Target protein-tyrosine-phosphatase (Enterobacterales): MIKMNPPILYIKAHLFKSTVAAVSLAEKNKTPNNICFAKRLLEVKNSPENLGKDKPVIYNGMKMLRSEKYAHLLSRTNALFPALPAKDYAQNNNVEAEYNKINELTQSFQYITVPNLQRYNDIGTAVCSQIRTSNGTAMPANKISINGQEIAMRCQYPKADHMAEHCRMLLEQKPAVVVVLSSSNDIADKGLPMYFCESGNYDGIQVAIAPKINKNTRVKVNTQIGSLILNHYNMKINDGQKESTHSVTHVTNWPDKTSINVMELNELTRYVKNKISDKCAENNNISEMPLIHCNAGVGRTGTLIGAMALADNANQHSVENIVLNMRKTGSGKMVQTLEQYQTLCEFNEMLRTGQP

Starting minibinder: VKVDEAIDQLQKLLILIHESQLYSEELQAIKTSADILSNHAYYKKLYSKDKEVSEDAKDRIEELKEEAKEKIEELKEEKKEEKKEEKKEKK

Folding the sequences together gives this model.
């Protein structure tokens, strides 16, 4: 039995019920970063200020209402954008060739360096999605988008002498969850600032961490996922006028430039997604977009963000599409090694078949 | 239109919208449309023997560019009016 193409069904339903369906969908998806074109059309058409004010326009030689022009433009865009085909990786034995093509296409995107703030000079920051703080500082950080949906933030590990701007970014973006993938060995060996597990003050920005580490009373707050050991902290940031609260998950022992096995990746991905859901259910003023970083914010970070995107039931994307989007809207080295790319392909196969 | 040219045009459009530092639901919808269309161009580049985008895609790219320019100008004018009202309220 052949099923109809979902994008064709969506487009037809959208044309006949777009106003009502768009409002219902937008209100069910209460995310500040996912305001869609269809919701904008509804708000213009049905707002108290604009009721009865819908005006005729000329478009392509045709007379129509302004709201009809916007609905037509949305419909044309949706007609050109069927859901990208799911790729059957069970039949594709040339994963390395795919990875090499992605590396070629990466050269089509624009990256910038962030002098003084970036830890790694060979890791670029995508221009089209770079995060800026309210005082205009461009961060070595991005909002990662896949097919127009922002799903996570990435950054390079902050430098000690620029920690105030990192904290300002956190205070402004308000991620419910911060995931630090730099191992404890990375932190010790490279002298990385322990901003997420030790309280501090950075140019007047106060960071308070709970639980406090106390030599006399050891409080172990950890979770084990396979061989992975996760430590948890609550981080509060206050600049004297604004305050934010963040749930921190530190994965202490994922070695740099390596991959973890597919079962560990699956459980870690589920853990992070559940933590985001739980925290956003408790507080509507925080972002469901996590901040995820390792040392450079590309390899382990790209692997986890990629796995989160693959696990989202609303996304029907290939691994290639996801990695290309992470490179377009993050860094040219997102998913840094062929091994990490292969792990994402194996993870996707597990999701499609239900078998490890 | 060659698929590489389409990718380049869409990348420049996304950068233009992002660097404007302006927000509206309409600008976000234009950005989303451009992003999705660029992904179709990537798909053609990776898997299709035909390295050209359709006439409809070409027309849509041009429409998105014009829509973005119009909205950026409209929002800039709205920002100017807001600054004038704030100055009047201070007096």
């Amino acid at each position: 039995m052949i099923k109809m193409n979902p994008p064709i069904l969506y487009i037809k339903a959208h044309l006949f019920k777009s106003t009502v369906a768009a409002v219902s969908l937008a209100e069910k998806n209460k995310t500040p970063n996912n305001i869609c074109f269809a919701k904008r059309l509804l708000e213009v058409k049905n707002s108290p200020e604009n009721l009865g004010k819908d005006k005729p326009v000329i478009y392509n030689g045709m007379k129509m209402l302004r709201s009809e022009k916007y609905a037509h433009l949305l419909s044309r865009t949706n007609a050109l954008f069927p859901a990208l085909p799911a790729k059957d990786y069970a039949q594709n034995n040339n994963v390395e060739a795919e990875y090499n093509k992605i590396n070629e296409l990466t050269q089509s995107f624009q990256y910038i360096t962030v002098p003084n703030l970036q830890r790694y000079n060979d890791i670029g920051t995508a221009v089209c999605s770079q995060i800026r703080t309210s005082n205009g500082t461009a961060m070595p950080a991005n909002k990662i988008s896949i097919n127009g949906q922002e799903i996570a933030m990435r950054c390079q590990y902050p430098k000690a002498d620029h920690m105030a701007e990192h904290c300002r970014m956190l205070l402004e973006q308000k991620p419910a969850v911060v995931v630090v993938l730099s191992s404890s060995n990375d932190i010790a060996d490279k002298g990385l600032p322990m901003y997420f597990c030790e309280s501090g003050n950075y140019d007047g920005i106060q960071v308070a961490i709970a639980p406090k580490i106390n030599k006399n009373t050891r409080v172990k707050v950890n979770t084990q996922i396979g061989s992975l050991i996760l430590n948890h902290y609550n981080m509060k940031i206050n600049d004297g006028q604004k305050e934010s609260t963040h749930s921190v998950t530190h994965v202490t022992n994922w070695p740099d430039k390596t991959s973890i096995n597919v079962m560990e990746l699956n459980e870690l991905t589920r853990y992070v997604k559940n933590k985001i859901s739980d925290k956003c259910a408790e507080n509507n003023n925080i972002s469901e977009m996590p901040l995820i970083h390792c040392n450079a914010g590309v390899g382990r970070t790209g692997t986890l963000i990629g796995a989160m995107a693959l696990a989202d039931n609303a996304n029907q994307h290939s691994v290639e599409n996801i990695v290309l989007n992470m490179r377009k809207t993050g860094s040219g080295k997102m998913v840094q090694t062929l091994e990490q790319y292969q792990t994402l392909c194996e993870f996707n196969e597990m999701l499609r078949t239900g078998q490890p | 239109v060659k698929v590489d040219e389409a990718i380049d045009q869409l990348q420049k459009l996304l950068i233009l919208i992002h660097e404007s530092q302006l927000y509206s639901e309409e600008l976000q919808a234009i950005k989303t449309s451009a992003d999705i269309l660029s992904n179709h161009a990537y798909y053609k580049k990776l898997y299709s023997k035909d390295k050209e985008v359709s006439e409809d895609a070409k027309d849509r790219i041009e429409e998105l560019k014009e829509e973005a320019k119009e909205k950026i100008e409209e929002l800039k004018e709205e920002k100017k009016e807001e600054k004038k009202e704030e100055k009047k309220e201070k007096k």

All structures and binding effects below were computed, and confirming them would take experiments.

## Trial 1: Asp35

The starting design served as the first template, and its aspartate 35 was changed to lysine. Asp35 had contacted target Asn147 and Gly148 and formed a salt bridge with Lys328. Predicted binding favored the template by a wide margin. The variant could not be placed reliably, probably because a positive charge now faced the target's lysine.

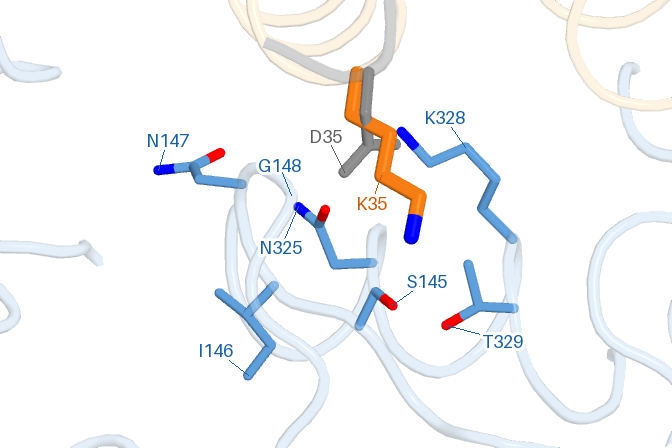
Binder aspartate 35 (gray) to lysine (orange), overlaid on the template's pose, with target Asn147, Gly148 and Lys328 in blue. Each close-up shows one of several predicted models, with close polar atoms joined by dashes; a bond that most other predictions lack is treated as absent in the text.

## Trial 2: Ser33

Binder serine 33, which rested against target Thr77, was changed to threonine. The target was predicted to be bound about as well as before, and the template was kept. Thr33 only grazed Thr77, but binder Leu37 gained contact with it, which may have compensated.

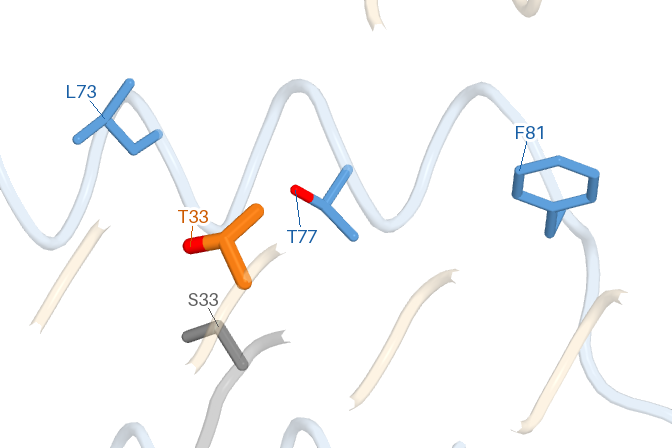
Serine 33 to threonine, beside target Leu73, Thr77 and Phe81.

## Trial 3: Glu26 and Lys45

This trial changed binder glutamate 26 to valine and lysine 45 to leucine. Glu26 had hydrogen-bonded to target Tyr70, and Lys45 had lain against target Leu105. The pair was predicted to lower affinity sharply and was dropped. No dependable binding mode emerged, and the two effects could not be separated.

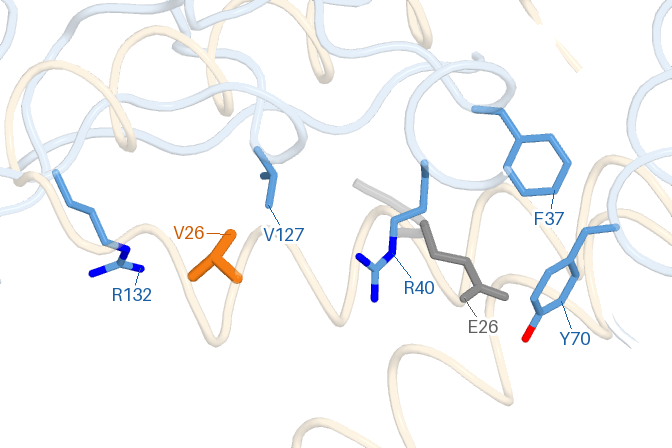
Glutamate 26 to valine, overlaid on the template's pose, near target Arg40, Tyr70 and Arg132.

## Trial 4: Asn39

Binder asparagine 39, hydrogen-bonded to target Asn147 and Asn325, was changed to glutamate. The expected effect on affinity was highly detrimental, so the template stayed. The variant's placement was uncertain. Glutamate is longer and charged, and its side chain cannot donate hydrogen bonds, so it may have suited these amide partners poorly.

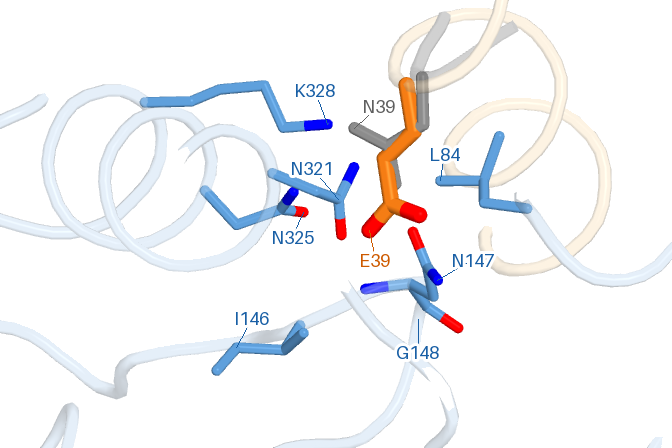
Asparagine 39 to glutamate, overlaid on the template's pose, near target Asn147, Asn321 and Asn325.

## Trial 5: Lys45

Binder lysine 45, in contact with target Leu105, was changed to histidine. The variant was modelled as a far looser binder and was set aside. It had no well-defined position on the target. A short, polar ring may be a poor replacement for the flexible hydrocarbon stretch that lysine can lay against a leucine.

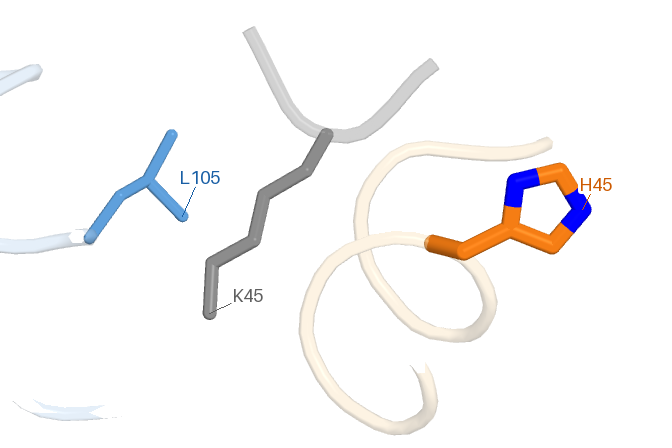
Lysine 45 to histidine, overlaid on the template's pose, beside target Leu105.

## Trial 6: Glu26 and Asn39

Binder glutamate 26 was changed to glutamine and asparagine 39 to threonine. Glu26 had hydrogen-bonded to target Tyr70, and Asn39 to target Asn147 and Asn325. The pair greatly weakened the predicted association and was not kept. No reliable complex was obtained. Losing the Asn39 amide would fit trial 4, although the substitution at position 26 could also have contributed.

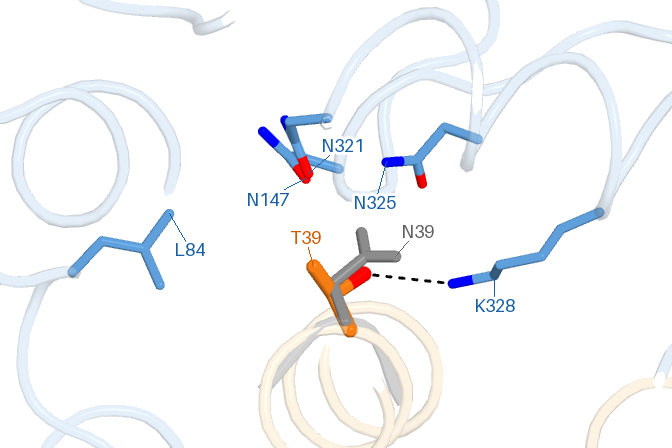
Asparagine 39 to threonine, near target Asn147, Asn321 and Asn325.

## Trial 7: Tyr43

Binder tyrosine 43, which leaned on target Leu84, was changed to isoleucine. Predicted binding was roughly a tie, leaving the template in place. Ile43 still met Leu84, suggesting that this contact needed nonpolar surface more than an aromatic ring or a hydroxyl.

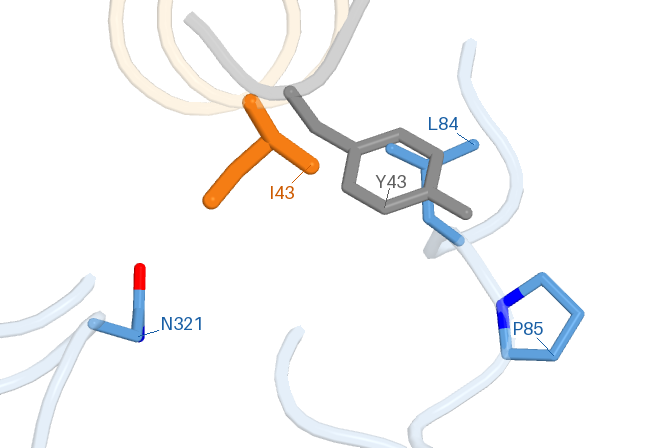
Tyrosine 43 to isoleucine, beside target Leu84, Pro85 and Asn321.

## Trial 8: His40

Binder histidine 40, in contact with target Pro82, was changed to tyrosine. The target was predicted to be bound far better, and the variant became the template. Tyr40 settled against target Phe81, and binder Asp56 gained contact with target Leu80. The larger aromatic side chain probably fitted this hydrophobic loop better.

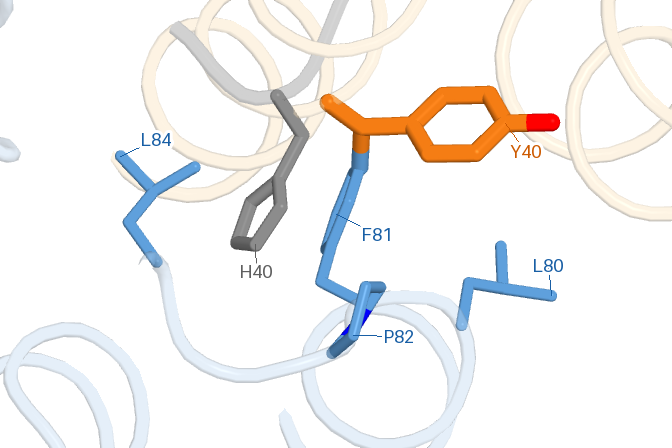
Histidine 40 to tyrosine, beside target Leu80, Phe81, Pro82 and Leu84.

## Trial 9: Glu19 and Tyr40

This trial changed binder glutamate 19 to aspartate and tyrosine 40 to histidine. Glu19 had only brushed target Val127, while Tyr40 had packed against Phe81. The pair was predicted to be strongly affinity-lowering and was dropped. Asp19 made no consistent contact, and His40 still reached Phe81. Given trial 8, the smaller, more polar ring was the likelier cause, though it was not isolated here.

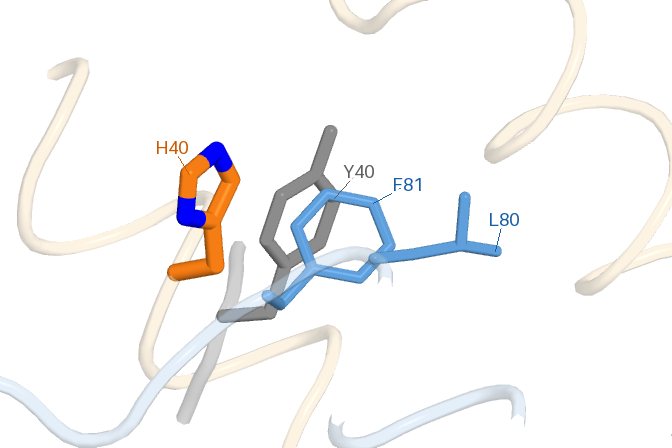
Tyrosine 40 to histidine, beside target Leu80 and Phe81.

## Trial 10: Gln28

Binder glutamine 28, which lay against target Arg40, was changed to tryptophan. The computed effect on affinity was very unfavorable, and the template stood. Trp28 made only glancing contact with target Arg40 and Gly148, while binder Glu26 lost a salt bridge to target Arg66. The bulky ring may have disturbed the surrounding fit without finding a surface of its own.

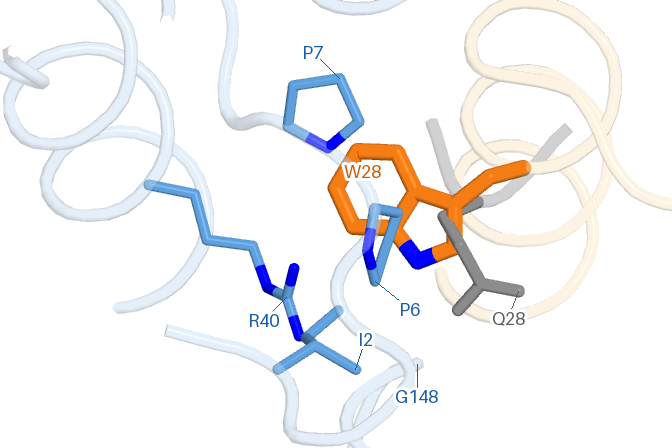
Glutamine 28 to tryptophan, near target Pro6, Pro7, Arg40 and Gly148.

## Trial 11: Asp35

Binder aspartate 35, which touched target Gly148 and paired with Lys328, was changed to glutamine. The variant was expected to bind much more loosely and was not adopted. Gln35 kept the Gly148 contact but lost the salt bridge. Together with trial 1, this suggested that negative charge mattered here.

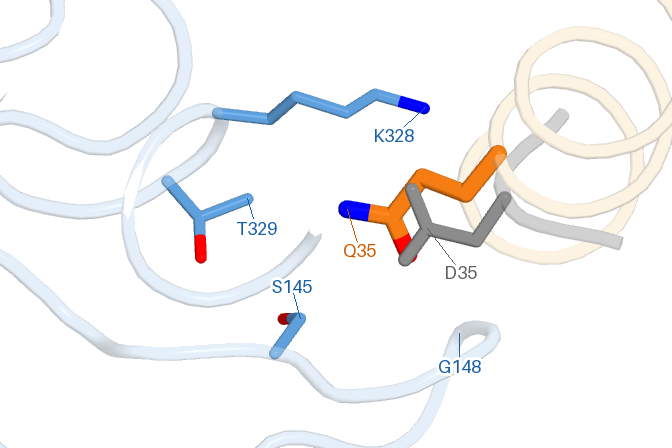
Aspartate 35 to glutamine, beside target Gly148 and Lys328.

## Trial 12: Glu67

Binder glutamate 67, salt-bridged from the third helix to target Lys69, was changed to asparagine. This greatly weakened the modelled association, so the template was retained. Asn67 hydrogen-bonded to Lys69, and binder Glu26 lost its bridge to target Arg66. In this setting, a neutral hydrogen bond apparently could not make up for the lost charge pairs.

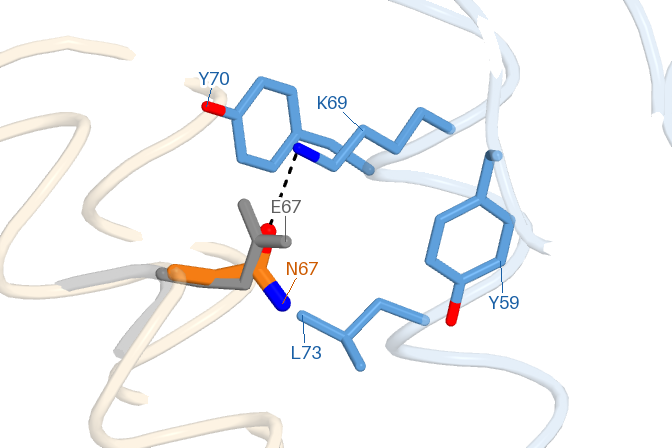
Glutamate 67 to asparagine, beside target Lys69, Tyr70 and Leu73.

## Trial 13: Ile30 and Glu67

Binder isoleucine 30 was changed to tryptophan and glutamate 67 to glutamine. Ile30 had touched target Tyr70, and Glu67 had paired with Lys69. Neither design had a clear advantage in predicted binding, and the template stayed. Trp30 skimmed target Leu73, while Gln67 had no lasting contact. The binder shifted, however, and its Glu25 and Glu26 formed salt bridges with target Arg66 and Lys69, respectively, possibly offsetting the losses.

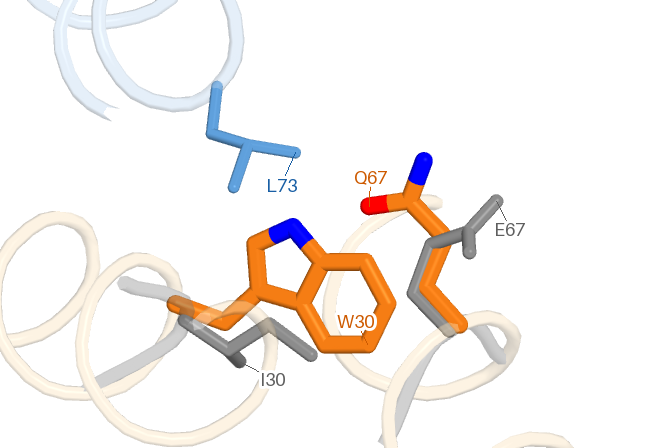
Isoleucine 30 to tryptophan and glutamate 67 to glutamine, with the template overlaid on the new pose and target Leu73 shown.

## Trial 14: His18 and Glu26

This trial changed binder histidine 18 to serine and glutamate 26 to aspartate. His18 had hydrogen-bonded to the backbone of target Cys128 and Gln130, and Glu26 had contacted Arg66 and Tyr70. The target was predicted to be bound far less well, and the pair was discarded. Asp26 kept both partners, whereas Ser18 lost the hydrogen bonds and hardly reached the loop. This pointed to position 18, although neither substitution was tested alone.

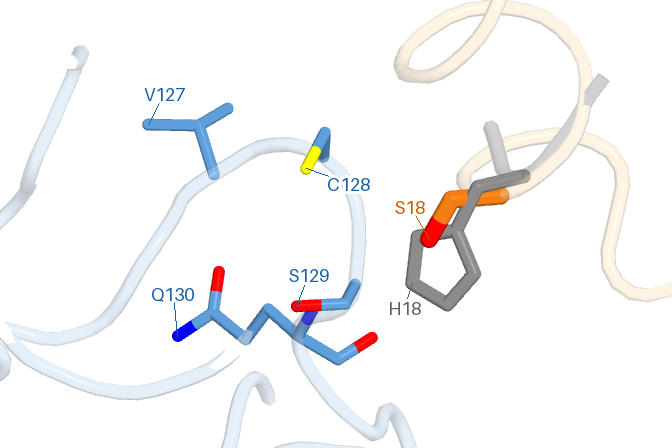
Histidine 18 to serine, beside target Val127, Cys128, Ser129 and Gln130.

## Trial 15: Leu14

Binder leucine 14, which rested on target Lys328, was changed to glutamine. The variant was predicted to lower affinity and was not carried forward. Gln14 made only marginal contact with target Cys128. Leucine was probably the better match for the hydrocarbon portion of Lys328.

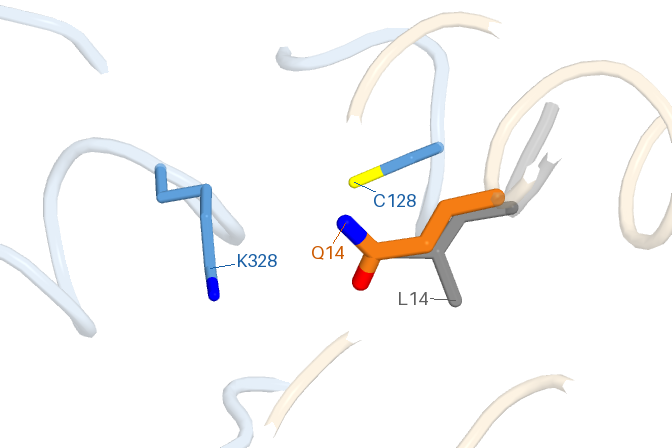
Leucine 14 to glutamine, near target Cys128 and Lys328.

## Trial 16: Glu67 and Lys71

Binder glutamate 67 was changed to asparagine and lysine 71 to leucine. Glu67 had paired with target Lys69, while Lys71 had sat near the like charge of target Arg66. The expected effect on affinity was beneficial, and the variant became the template. Leu71 packed against target Arg66 and Tyr70. Asn67 hydrogen-bonded to Lys69, made a backbone hydrogen bond with Tyr70 and touched Leu73. Since Asn67 alone had been unfavorable in trial 12, adding Leu71 made the difference, probably by replacing repulsion with packing. Leu71 was not tested without Asn67.

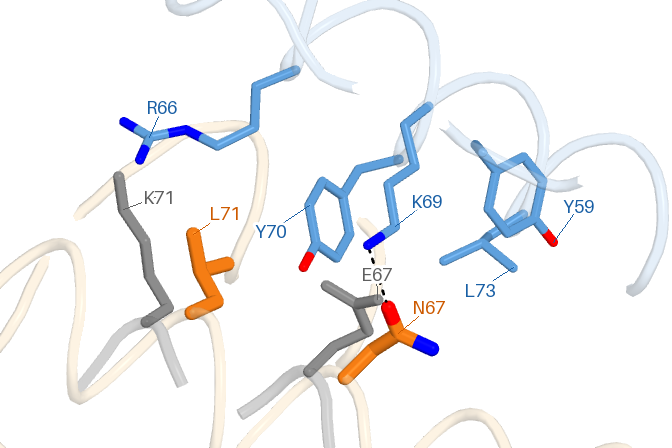
Glutamate 67 to asparagine and lysine 71 to leucine, beside target Arg66, Lys69, Tyr70 and Leu73.

## Final design

The best design carried histidine 40 to tyrosine, glutamate 67 to asparagine and lysine 71 to leucine. It was predicted to bind far better than the starting design, with a confidently modelled interface.

Final sequence: VKVDEAIDQLQKLLILIHESQLYSEELQAIKTSADILSNYAYYKKLYSKDKEVSEDAKDRIEELKENAKELIEELKEEKKEEKKEEKKEKK

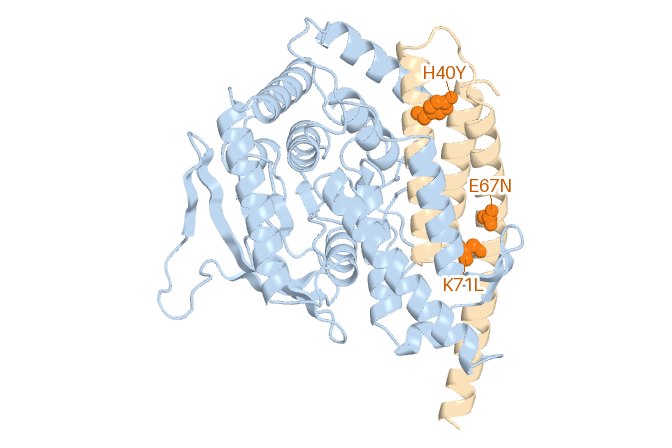
The final complex, with the target in pale blue, the binder in pale orange and side chains that differ from the start as orange spheres.

## What the predictions favored

Much of the modelled interface lay along the binder's second helix. There, the predictions favored a negative charge at position 35 facing target Lys328, asparagine at 39 bonding to Asn325, and tyrosine at 40 against Phe81. Lysine was preferred to histidine at 45, beside target Leu105. Position 33 tolerated threonine, and 43 tolerated isoleucine.

On the first helix, they favored nonpolar leucine at 14 and, less certainly, histidine at 18 to reach the backbone of the target's Cys128 loop. On the third, they favored leucine at 71 against target Arg66 and Tyr70, in combination with asparagine at 67.

The predictions argued against neutralizing or reversing the charge at binder position 35, placing glutamate at 39 or tryptophan at 28, and giving up the salt bridge at 67 without a compensating change nearby.